Reworking a minibinder against a class IV adenylate cyclase

The target is a class IV adenylate cyclase from Chloroflexota, or possibly one domain of it. The binder is a minibinder of 82 residues. All structures here are computed models, and each change in binding reflects how a structure prediction model scores the variant's interface; nothing has been measured.

Target sequence: MSNSKTVETEVKLYVTDLTSIEQRLQALGAHLAAPRVYERNVRYEDAANSLTKNEKVLRLRMDSRARLTYKDPYNTTTTGIMSRTELEVTVSDFEMMDLILRKLGFYAAWTYDKYRTTYEMDDCEIVLDELGFGLFVEIEGEADAIEAMITKLGLTNVKRIPASYSVLFFRVKRQLGLTFDDLTFENFKGVTIPPTLIESL

Starting design: MPGRKFVAHLPGHDVKVDAFRLEGDLFAFIDIRDKDDPDDPDTRHYLFELPDDDDGEVDLDELLAALRSIDPDADATFTEIN

Here is the predicted structure of the unmutated complex.
Amino acid sequence: MSNSKTVETEVKLYVTDLTSIEQRLQALGAHLAAPRVYERNVRYEDAANSLTKNEKVLRLRMDSRARLTYKDPYNTTTTGIMSRTELEVTVSDFEMMDLILRKLGFYAAWTYDKYRTTYEMDDCEIVLDELGFGLFVEIEGEADAIEAMITKLGLTNVKRIPASYSVLFFRVKRQLGLTFDDLTFENFKGVTIPPTLIESL
Amino acid sequence: MPGRKFVAHLPGHDVKVDAFRLEGDLFAFIDIRDKDDPDDPDTRHYLFELPDDDDGEVDLDELLAALRSIDPDADATFTEIN
Repeated sequence: MSNSKTVETEVKLYVTDLTSIEQRLQALGAHLAAPRVYERNVRYEDAANSLTKNEKVLRLRMDSRARLTYKDPYNTTTTGIMSRTELEVTVSDFEMMDLILRKLGFYAAWTYDKYRTTYEMDDCEIVLDELGFGLFVEIEGEADAIEAMITKLGLTNVKRIPASYSVLFFRVKRQLGLTFDDLTFENFKGVTIPPTLIESL
Repeated sequence: MPGRKFVAHLPGHDVKVDAFRLEGDLFAFIDIRDKDDPDDPDTRHYLFELPDDDDGEVDLDELLAALRSIDPDADATFTEIN
């Protein structure tokens, strides 16, 4: 089995401003692969709660189309670059896929939403993510290409977050005493995120 | 470190806990099932990140605090199971 086509290698960067980064991508001639789009995501568990505790992901995502994603456990380098096997298919009907999963005994365990803008340049995919608790850039590509892109975008001093959005959310939830379970814009209305909280996690 | 499981019994509910490591942090599923409807497919599922200042030990007071965030009146004794 070749893992090169199914292996996702990426870094997550915590940022305070996406506008200047987008302007720099445009000035460098990056290709806009997808405009800013709303995504809603549902993560599933089996009845035995075996997926998350084995660092596996089963996710149904809706943006411009519905996609079913599976992810294996990941490996993280000392520089915060994360790799994992990712298998993904487009499905024609989000609600029907959700029903199929539920009939098979899976339950909707966690929901999150975000806005995502996607660029491509120099064999990297660069995504600009807006979530209820902050702004992030993810860069996907080969490790050397990722490092070069970080330099090209002027992000060498930006904090790398070697954690999934779900783990990061639960850390924030405990630190702030939040009473909700999902990382959504609606739930984060009126929540103040201290400026340094994400970096301290 | 292998996962650790606990049970607790509340008036009207059974509680099952599965504590494990996720990305280096200590997490727990807390599942709550209604005793009065044992066939209820709607087991309530919760996931918590727990404080982790010890050598992999699960602090039962922190489990109770997590349970109380769901049910403020909960008064439970957790029993570890295999």

The site on the target is rich in positive charge. Lys53 and Arg102 lie on helices, as do Arg171, Lys173 and Arg174, which share a helical stretch with the greasy residues Val167 and Phe170. Around them sit Tyr107 on a strand and Asn49, Glu55, Tyr74 and Ser164 in loops. The starting binder meets this surface mostly with its strands. Its Asp18, Asp25 and Glu49 form salt bridges with the target's Lys53, Arg171 and Arg174. Its Phe20, Leu22, Phe27, Phe29 and Leu47 supply hydrophobic contact, and its loop residue Glu23 hydrogen-bonds to the target's Glu55 and Ser164. One feature looks awkward: binder Lys5 sits close to target Lys53, and the two charges repel.

1. The first variant carries the mutations F29H and E49Q. Once they are introduced, the interaction between this binder and the target is predicted to strengthen. Both positions are on strands. Phe29 packs against the target's Glu45, Asn49 and Thr52; His29 keeps the first two and drops Thr52. Glu49 has a salt bridge with Arg174 and packs on Phe170; Gln49 hydrogen-bonds to Arg174 instead and packs on Phe170 and Arg171. A plausible reason is that the smaller, more polar histidine suits the polar surroundings of Asn49, but the two mutations are not separated. Both are carried into the new baseline.

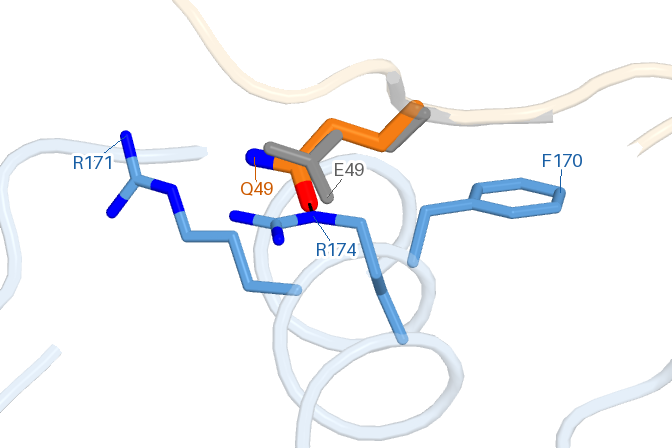
Close-up of E49Q, with the old side chain in gray, the new one in orange, and the target's Phe170, Arg171 and Arg174 in blue. These views use one predicted model apiece and draw its polar contacts as dashes; a bond that most other predictions lack is treated as absent in the text.

2. The next variant combines D42G, in a loop, with A66D, on the helix. Together they leave a binder that is expected to be about as good as the baseline. Neither Asp42 nor Gly42 holds a steady contact with the target. Ala66 has none either, whereas Asp66 forms a salt bridge with the target's Arg174. At the same time, Pro51 of the binder loses its packing on Arg174, and Gln49 now reaches that arginine through its backbone rather than its side chain. The new charge pair may simply be paid for by the contacts lost around the same arginine. The baseline stays as it was.

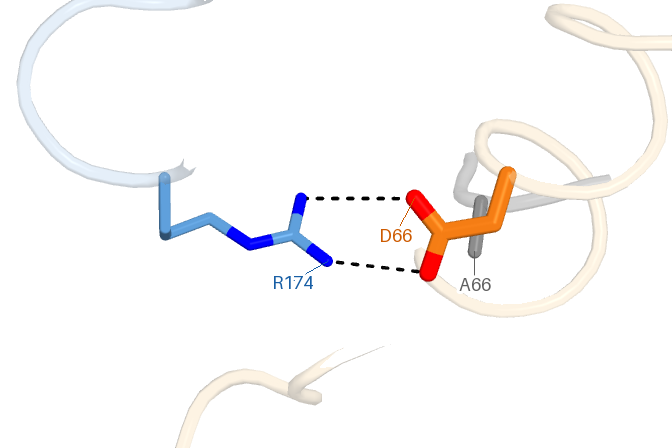
Close-up of A66D beside the target's Arg174.

3. Here the mutations are E23V and P51H, both in loops. The double mutant should bind the target far less avidly than the baseline, according to the model. In the baseline, the side chain of Glu23 hydrogen-bonds to Ser164, including its backbone, while its own backbone hydrogen-bonds to Glu55; it also packs on Tyr74, Ser164 and Val167. Pro51 packs on Arg174. The variant's placement on the target is too uncertain for its new contacts to be read. Valine has no polar group with which to replace the glutamate's side-chain hydrogen bonds, which probably contributes, though P51H may share the blame. Neither mutation is kept.

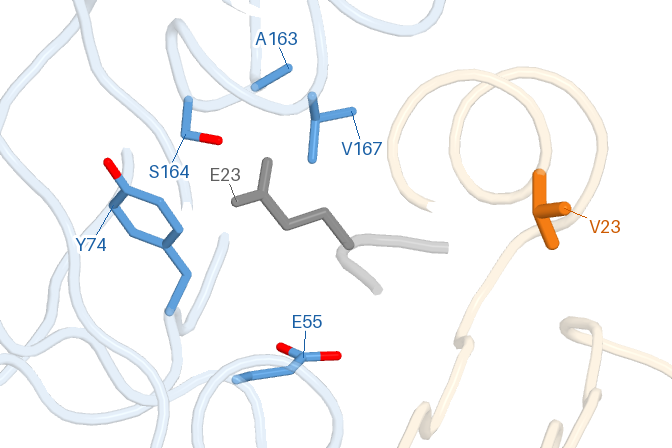
Close-up of E23V, laid onto the earlier design's pose, with the target's Glu55, Tyr74, Ala163, Ser164 and Val167.

4. This variant pairs G3I, in a loop near the start of the chain, with L47M, on a strand. Once both are introduced, the modelled interaction with the target strengthens. Gly3 touches nothing steadily, but Ile3 packs on the target's Lys53. Met47 packs on Phe170, just as Leu47 does. Other changes also center on Lys53: the binder's Asp18 and His29 now pack on it, His29 hydrogen-bonds to it, and Lys5 no longer crowds it. Asp31 loses a hydrogen bond to Asn49. Fuller contact with Lys53, with less repulsion, may explain the gain, but the pair is not separated. Both mutations join the baseline, alongside F29H and E49Q.

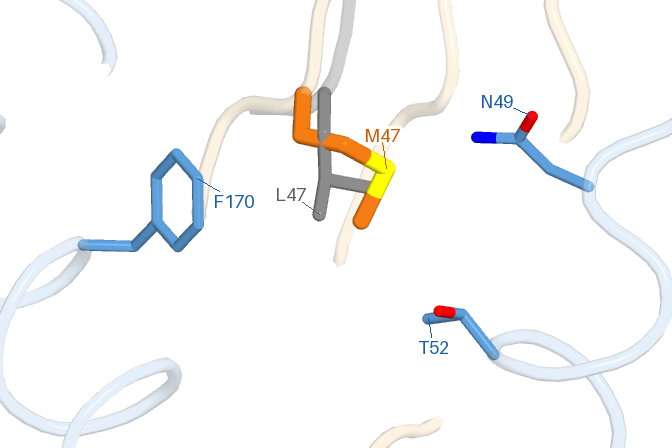
Close-up of L47M with the target's Asn49, Thr52 and Phe170.

5. F27V, on a strand, is now tried with L50E, in a loop. These mutations leave what is predicted to be a much weaker binder. Phe27 packs on the target's Val167 and Phe170; Val27 has no steady contact with either. Leu50 only grazes Arg174, and Glu50 does not engage it at all despite the opposite charge. The whole pose shifts, and the hydrogen bond between His29 and Lys53 is among the losses. Valine is probably too small to fill the place of the phenylalanine, although L50E may also contribute. The baseline is unchanged.

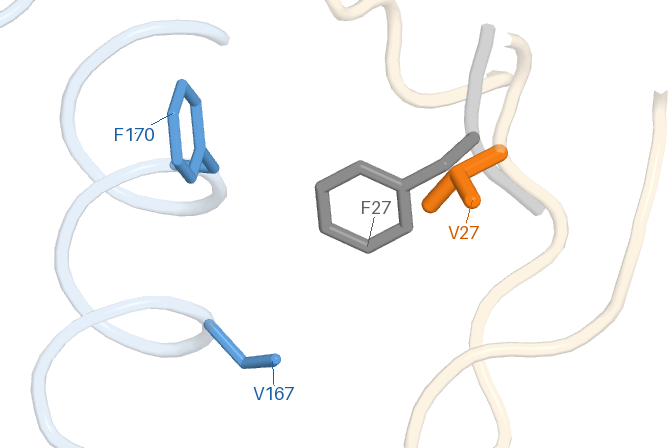
Close-up of F27V with the target's Val167 and Phe170.

6. Position 27 changes again, this time as F27M together with D42P. The mutant should bind the target about as the baseline does, by the model's estimate. Met27 keeps the packing on Phe170 but loses Val167. Asp42, which in the current baseline forms a salt bridge with the target's Arg102, gives way to a proline with no steady contact. Elsewhere, His45 gains a hydrogen bond to Tyr107, and Phe48 packs on Lys173. Methionine is long and hydrophobic, which may be why it can stand in for phenylalanine here. The baseline is retained.

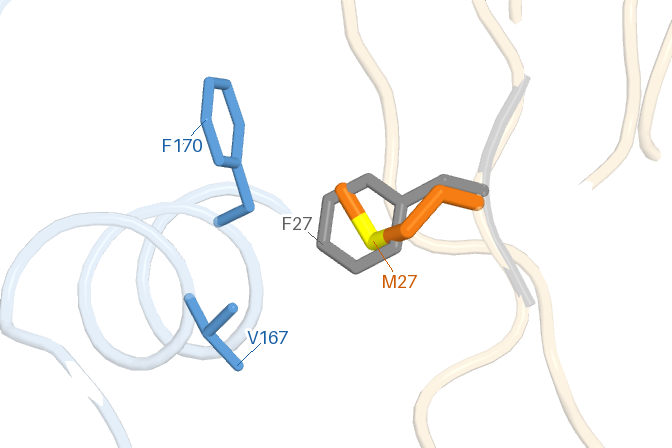
Close-up of F27M with the target's Val167 and Phe170.

7. The mutations R33T, on a strand, and D37N, in a loop, come next. Once they are introduced, the interaction is predicted to persist essentially unaltered. None of the four side chains, old or new, makes a steady contact with the target, and the only difference noted is that Phe48 now packs on Lys173. Positions this far from the interface probably have little influence on it. Neither mutation is carried forward.

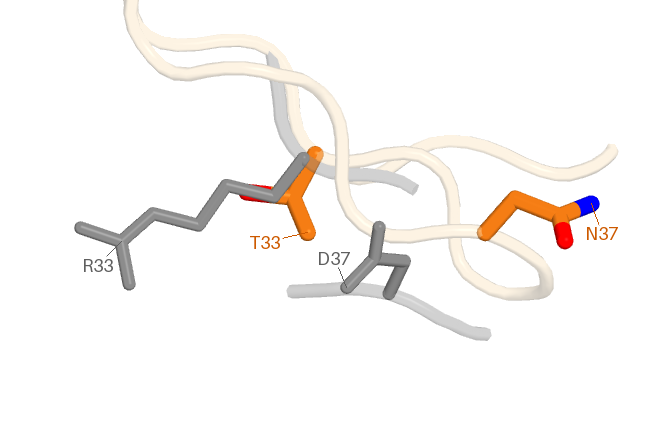
Close-up of R33T and D37N, with no target residue close enough to be drawn.

8. This variant repeats F27M but joins it to D42A. It leaves a binder that the model rates about equal to the baseline. Met27 again holds Phe170 and gives up Val167, Ala42 again forfeits the salt bridge with Arg102, and Phe48 again packs on Lys173. Since proline and alanine at position 42 give the same result, the salt bridge to Arg102 may add little, at least when Met27 is present. The baseline stays in place.

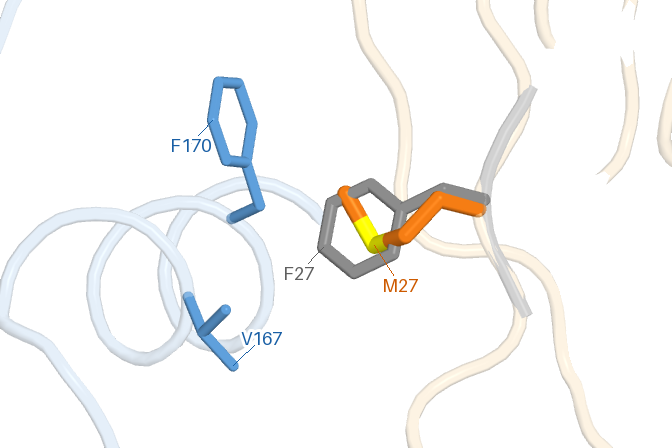
Close-up of F27M, from the variant that also carries D42A, with the target's Val167 and Phe170.

9. F20Q, on a strand, is combined with E23Y, in the loop. This mutant should bind the target far less avidly than the baseline, the model suggests. Phe20 packs on the target's Thr52 and Lys53, and Glu23 holds its hydrogen bonds to Glu55 and Ser164. No reliable placement emerges for the variant, so what Gln20 and Tyr23 do cannot be said. Tyrosine is bulkier than glutamate and carries no charge, so it may not fit the same role, but the loss of the aromatic ring at position 20 could matter as much. Both mutations are dropped.

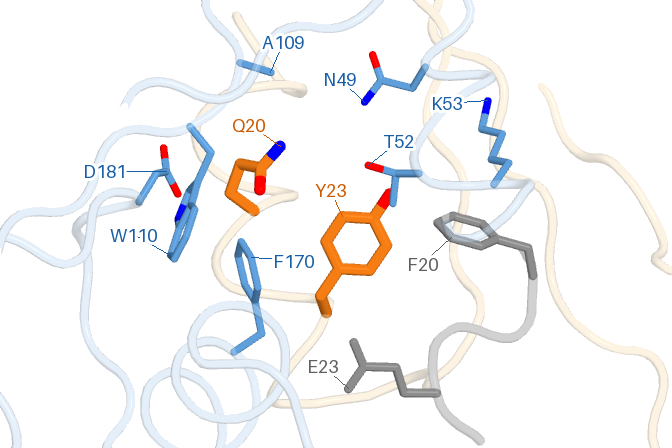
Close-up of E23Y and F20Q, laid onto the earlier design's pose, with the target's Asn49, Thr52, Lys53, Ala109, Trp110, Phe170 and Asp181.

10. Two neighbors on a strand change here: M47L, which restores the original leucine, and F48V. Once they are in place, the interaction with the target is predicted to weaken. Leu47 still packs on Phe170. Phe48 makes only a marginal contact with Lys173, and Val48 makes none. Farther off, His29 loses its hydrogen bond to Lys53, and Gln49 loses its packing on Phe170. The direct contacts explain little; the losses at His29 and Gln49 are the likelier cause. The baseline keeps Met47 and Phe48.

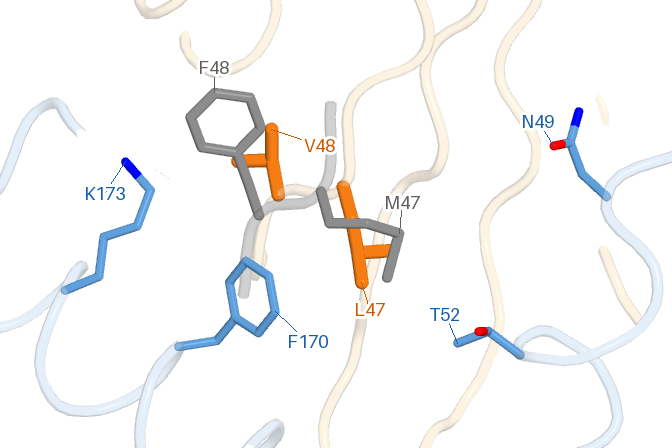
Close-up of M47L and F48V with the target's Asn49, Thr52, Phe170 and Lys173.

11. E23P is paired with F27W. Together they leave a binder predicted to be much weaker than the baseline. Glu23 and Phe27 have the roles already described, at Glu55 and Ser164 and at Val167 and Phe170 respectively. The model again finds no dependable pose, so the new contacts are unknown. Proline lacks the carboxylate that glutamate offers Ser164, a likely part of the problem, while the effect of the larger tryptophan cannot be separated from it. The baseline remains.

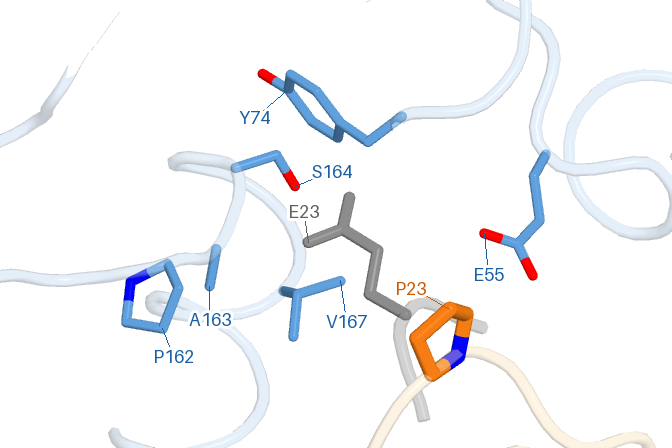
Close-up of E23P, laid onto the earlier design's pose, with the target's Glu55, Tyr74, Pro162, Ala163, Ser164 and Val167.

12. Both mutations here introduce serine on strands: R21S and D31S. The mutant should bind the target much as the baseline does, according to the prediction. Arg21 brushes against Glu55, and Ser21 does the same. Asp31 has a slight contact with Ala47, which Ser31 loses. With so little contact to begin with, there is probably little to lose. The baseline does not change.

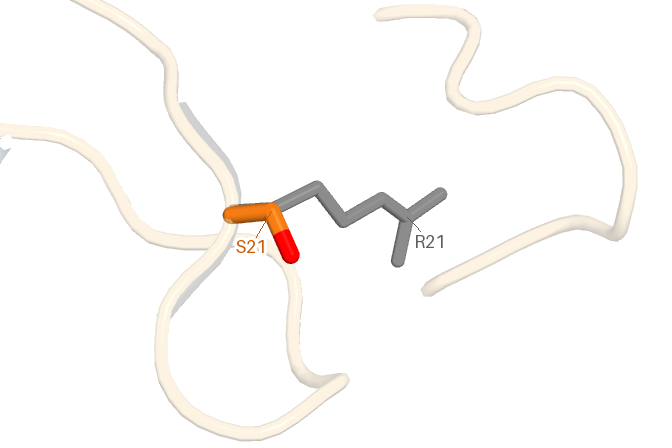
Close-up of R21S, with no target residue close enough to be drawn.

13. F20D now accompanies P41V, a loop mutation. Once they are introduced, the modelled interaction weakens. Phe20 packs on Thr52 and Lys53, whereas Asp20 only skims Lys53. Pro41 packs on Tyr107, and Val41 does not. His29 trades Asn49 for Thr52 and loses its hydrogen bond to Lys53; Asp31 gains a hydrogen bond to Asn49, and Met47 packs on Thr52. Aspartate has the right charge for a lysine but is too small to replace the packing of an aromatic ring, which may account for part of the loss. P41V may account for the rest. Neither is adopted.

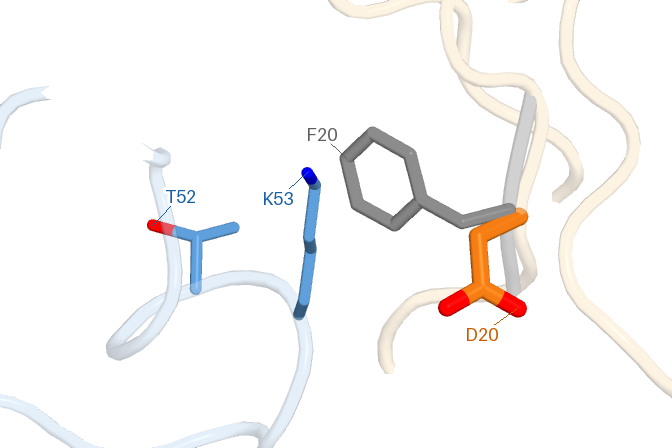
Close-up of F20D with the target's Thr52 and Lys53.

14. R21E is joined to E23L. These mutations leave what the model expects to be a weaker binder. Glu21 stays at the fringe of Glu55, as Arg21 does. Leu23 packs on Tyr74, Met82, Ala163 and Val167, but the hydrogen bonds to Glu55 and Ser164 are gone. His29 also loses both its packing on Lys53 and its hydrogen bond to it, despite small gains elsewhere, such as a hydrogen bond from His45 to Tyr107. Added greasy contact apparently does not make up for the lost polar ones, though R21E may also play a part. The baseline stands.

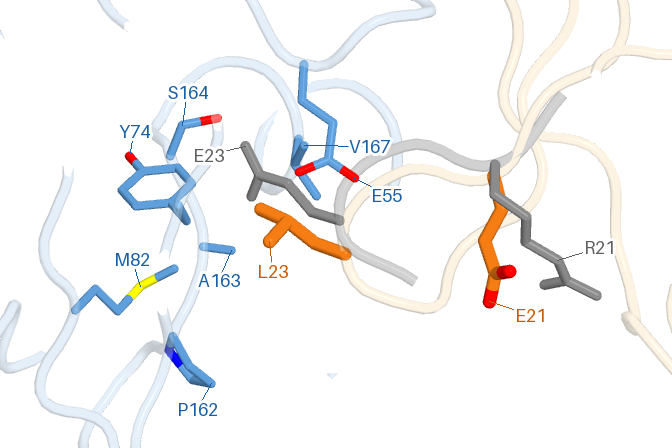
Close-up of E23L and R21E with the target's Glu55, Tyr74, Met82, Pro162, Ala163, Ser164 and Val167.

15. H45R, on a strand, is tried with P51A, in a loop. The mutant should bind the target less avidly than the baseline, in the model's view. Arg45 keeps the packing on Ala47 and Tyr107 and even adds a hydrogen bond to the backbone of Ala47. Ala51, however, has only a faint contact with Arg174, where Pro51 packs. Glu62 gains a salt bridge with Arg174, while His29 lets go of Lys53. Because position 45 gains contact, the cause more likely lies in what is lost elsewhere, but the contacts do not settle it. Neither mutation is kept.

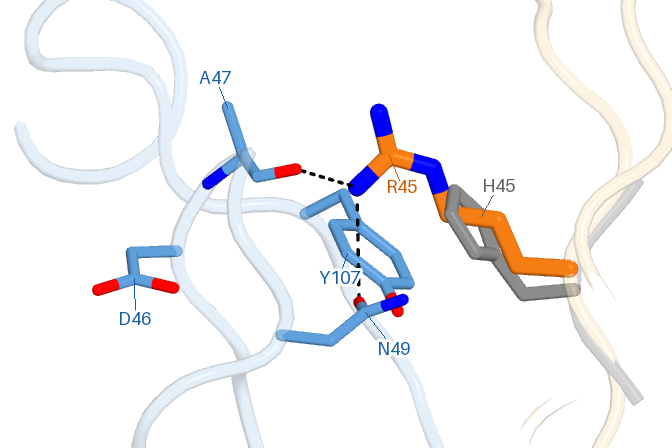
Close-up of H45R with the target's Asp46, Ala47, Asn49 and Tyr107.

The best design overall is therefore the baseline set by the fourth variant. It differs from the start by G3I, F29H, L47M and E49Q, and it is predicted to bind better than the start.

Final design: MPIRKFVAHLPGHDVKVDAFRLEGDLFAHIDIRDKDDPDDPDTRHYMFQLPDDDDGEVDLDELLAALRSIDPDADATFTEIN

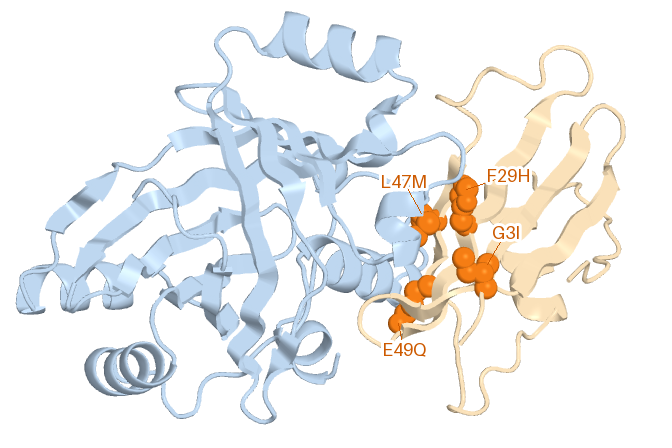
The whole final complex, with the target in pale blue, the binder in pale orange, and the side chains that differ from the start as orange spheres.

What does this target want from a binder? The predictions favor a glutamate at position 23, where it can hydrogen-bond to Ser164 and Glu55. Valine, tyrosine, proline and leucine all do worse there, though each arrives with a second mutation. Position 27, facing Val167 and Phe170, calls for a large, flexible or aromatic hydrophobic side chain: phenylalanine and methionine both serve, valine comes with a large loss, and tryptophan remains unresolved. Position 20 seems to need its aromatic ring over Thr52 and Lys53, since both polar replacements accompany losses. Lys53 deserves particular care. His29 loses its hydrogen bond there in every weaker variant whose pose can be read after the fourth, and keeps it in those that hold level; this is a pattern, not a proven cause. Positions 21, 31, 33, 37 and 42 appear more tolerant, so they offer room for changes made for other reasons. The main things to avoid are swapping Glu23 for a greasy residue, shrinking Phe27, and assuming that an added charge near an arginine will help by itself.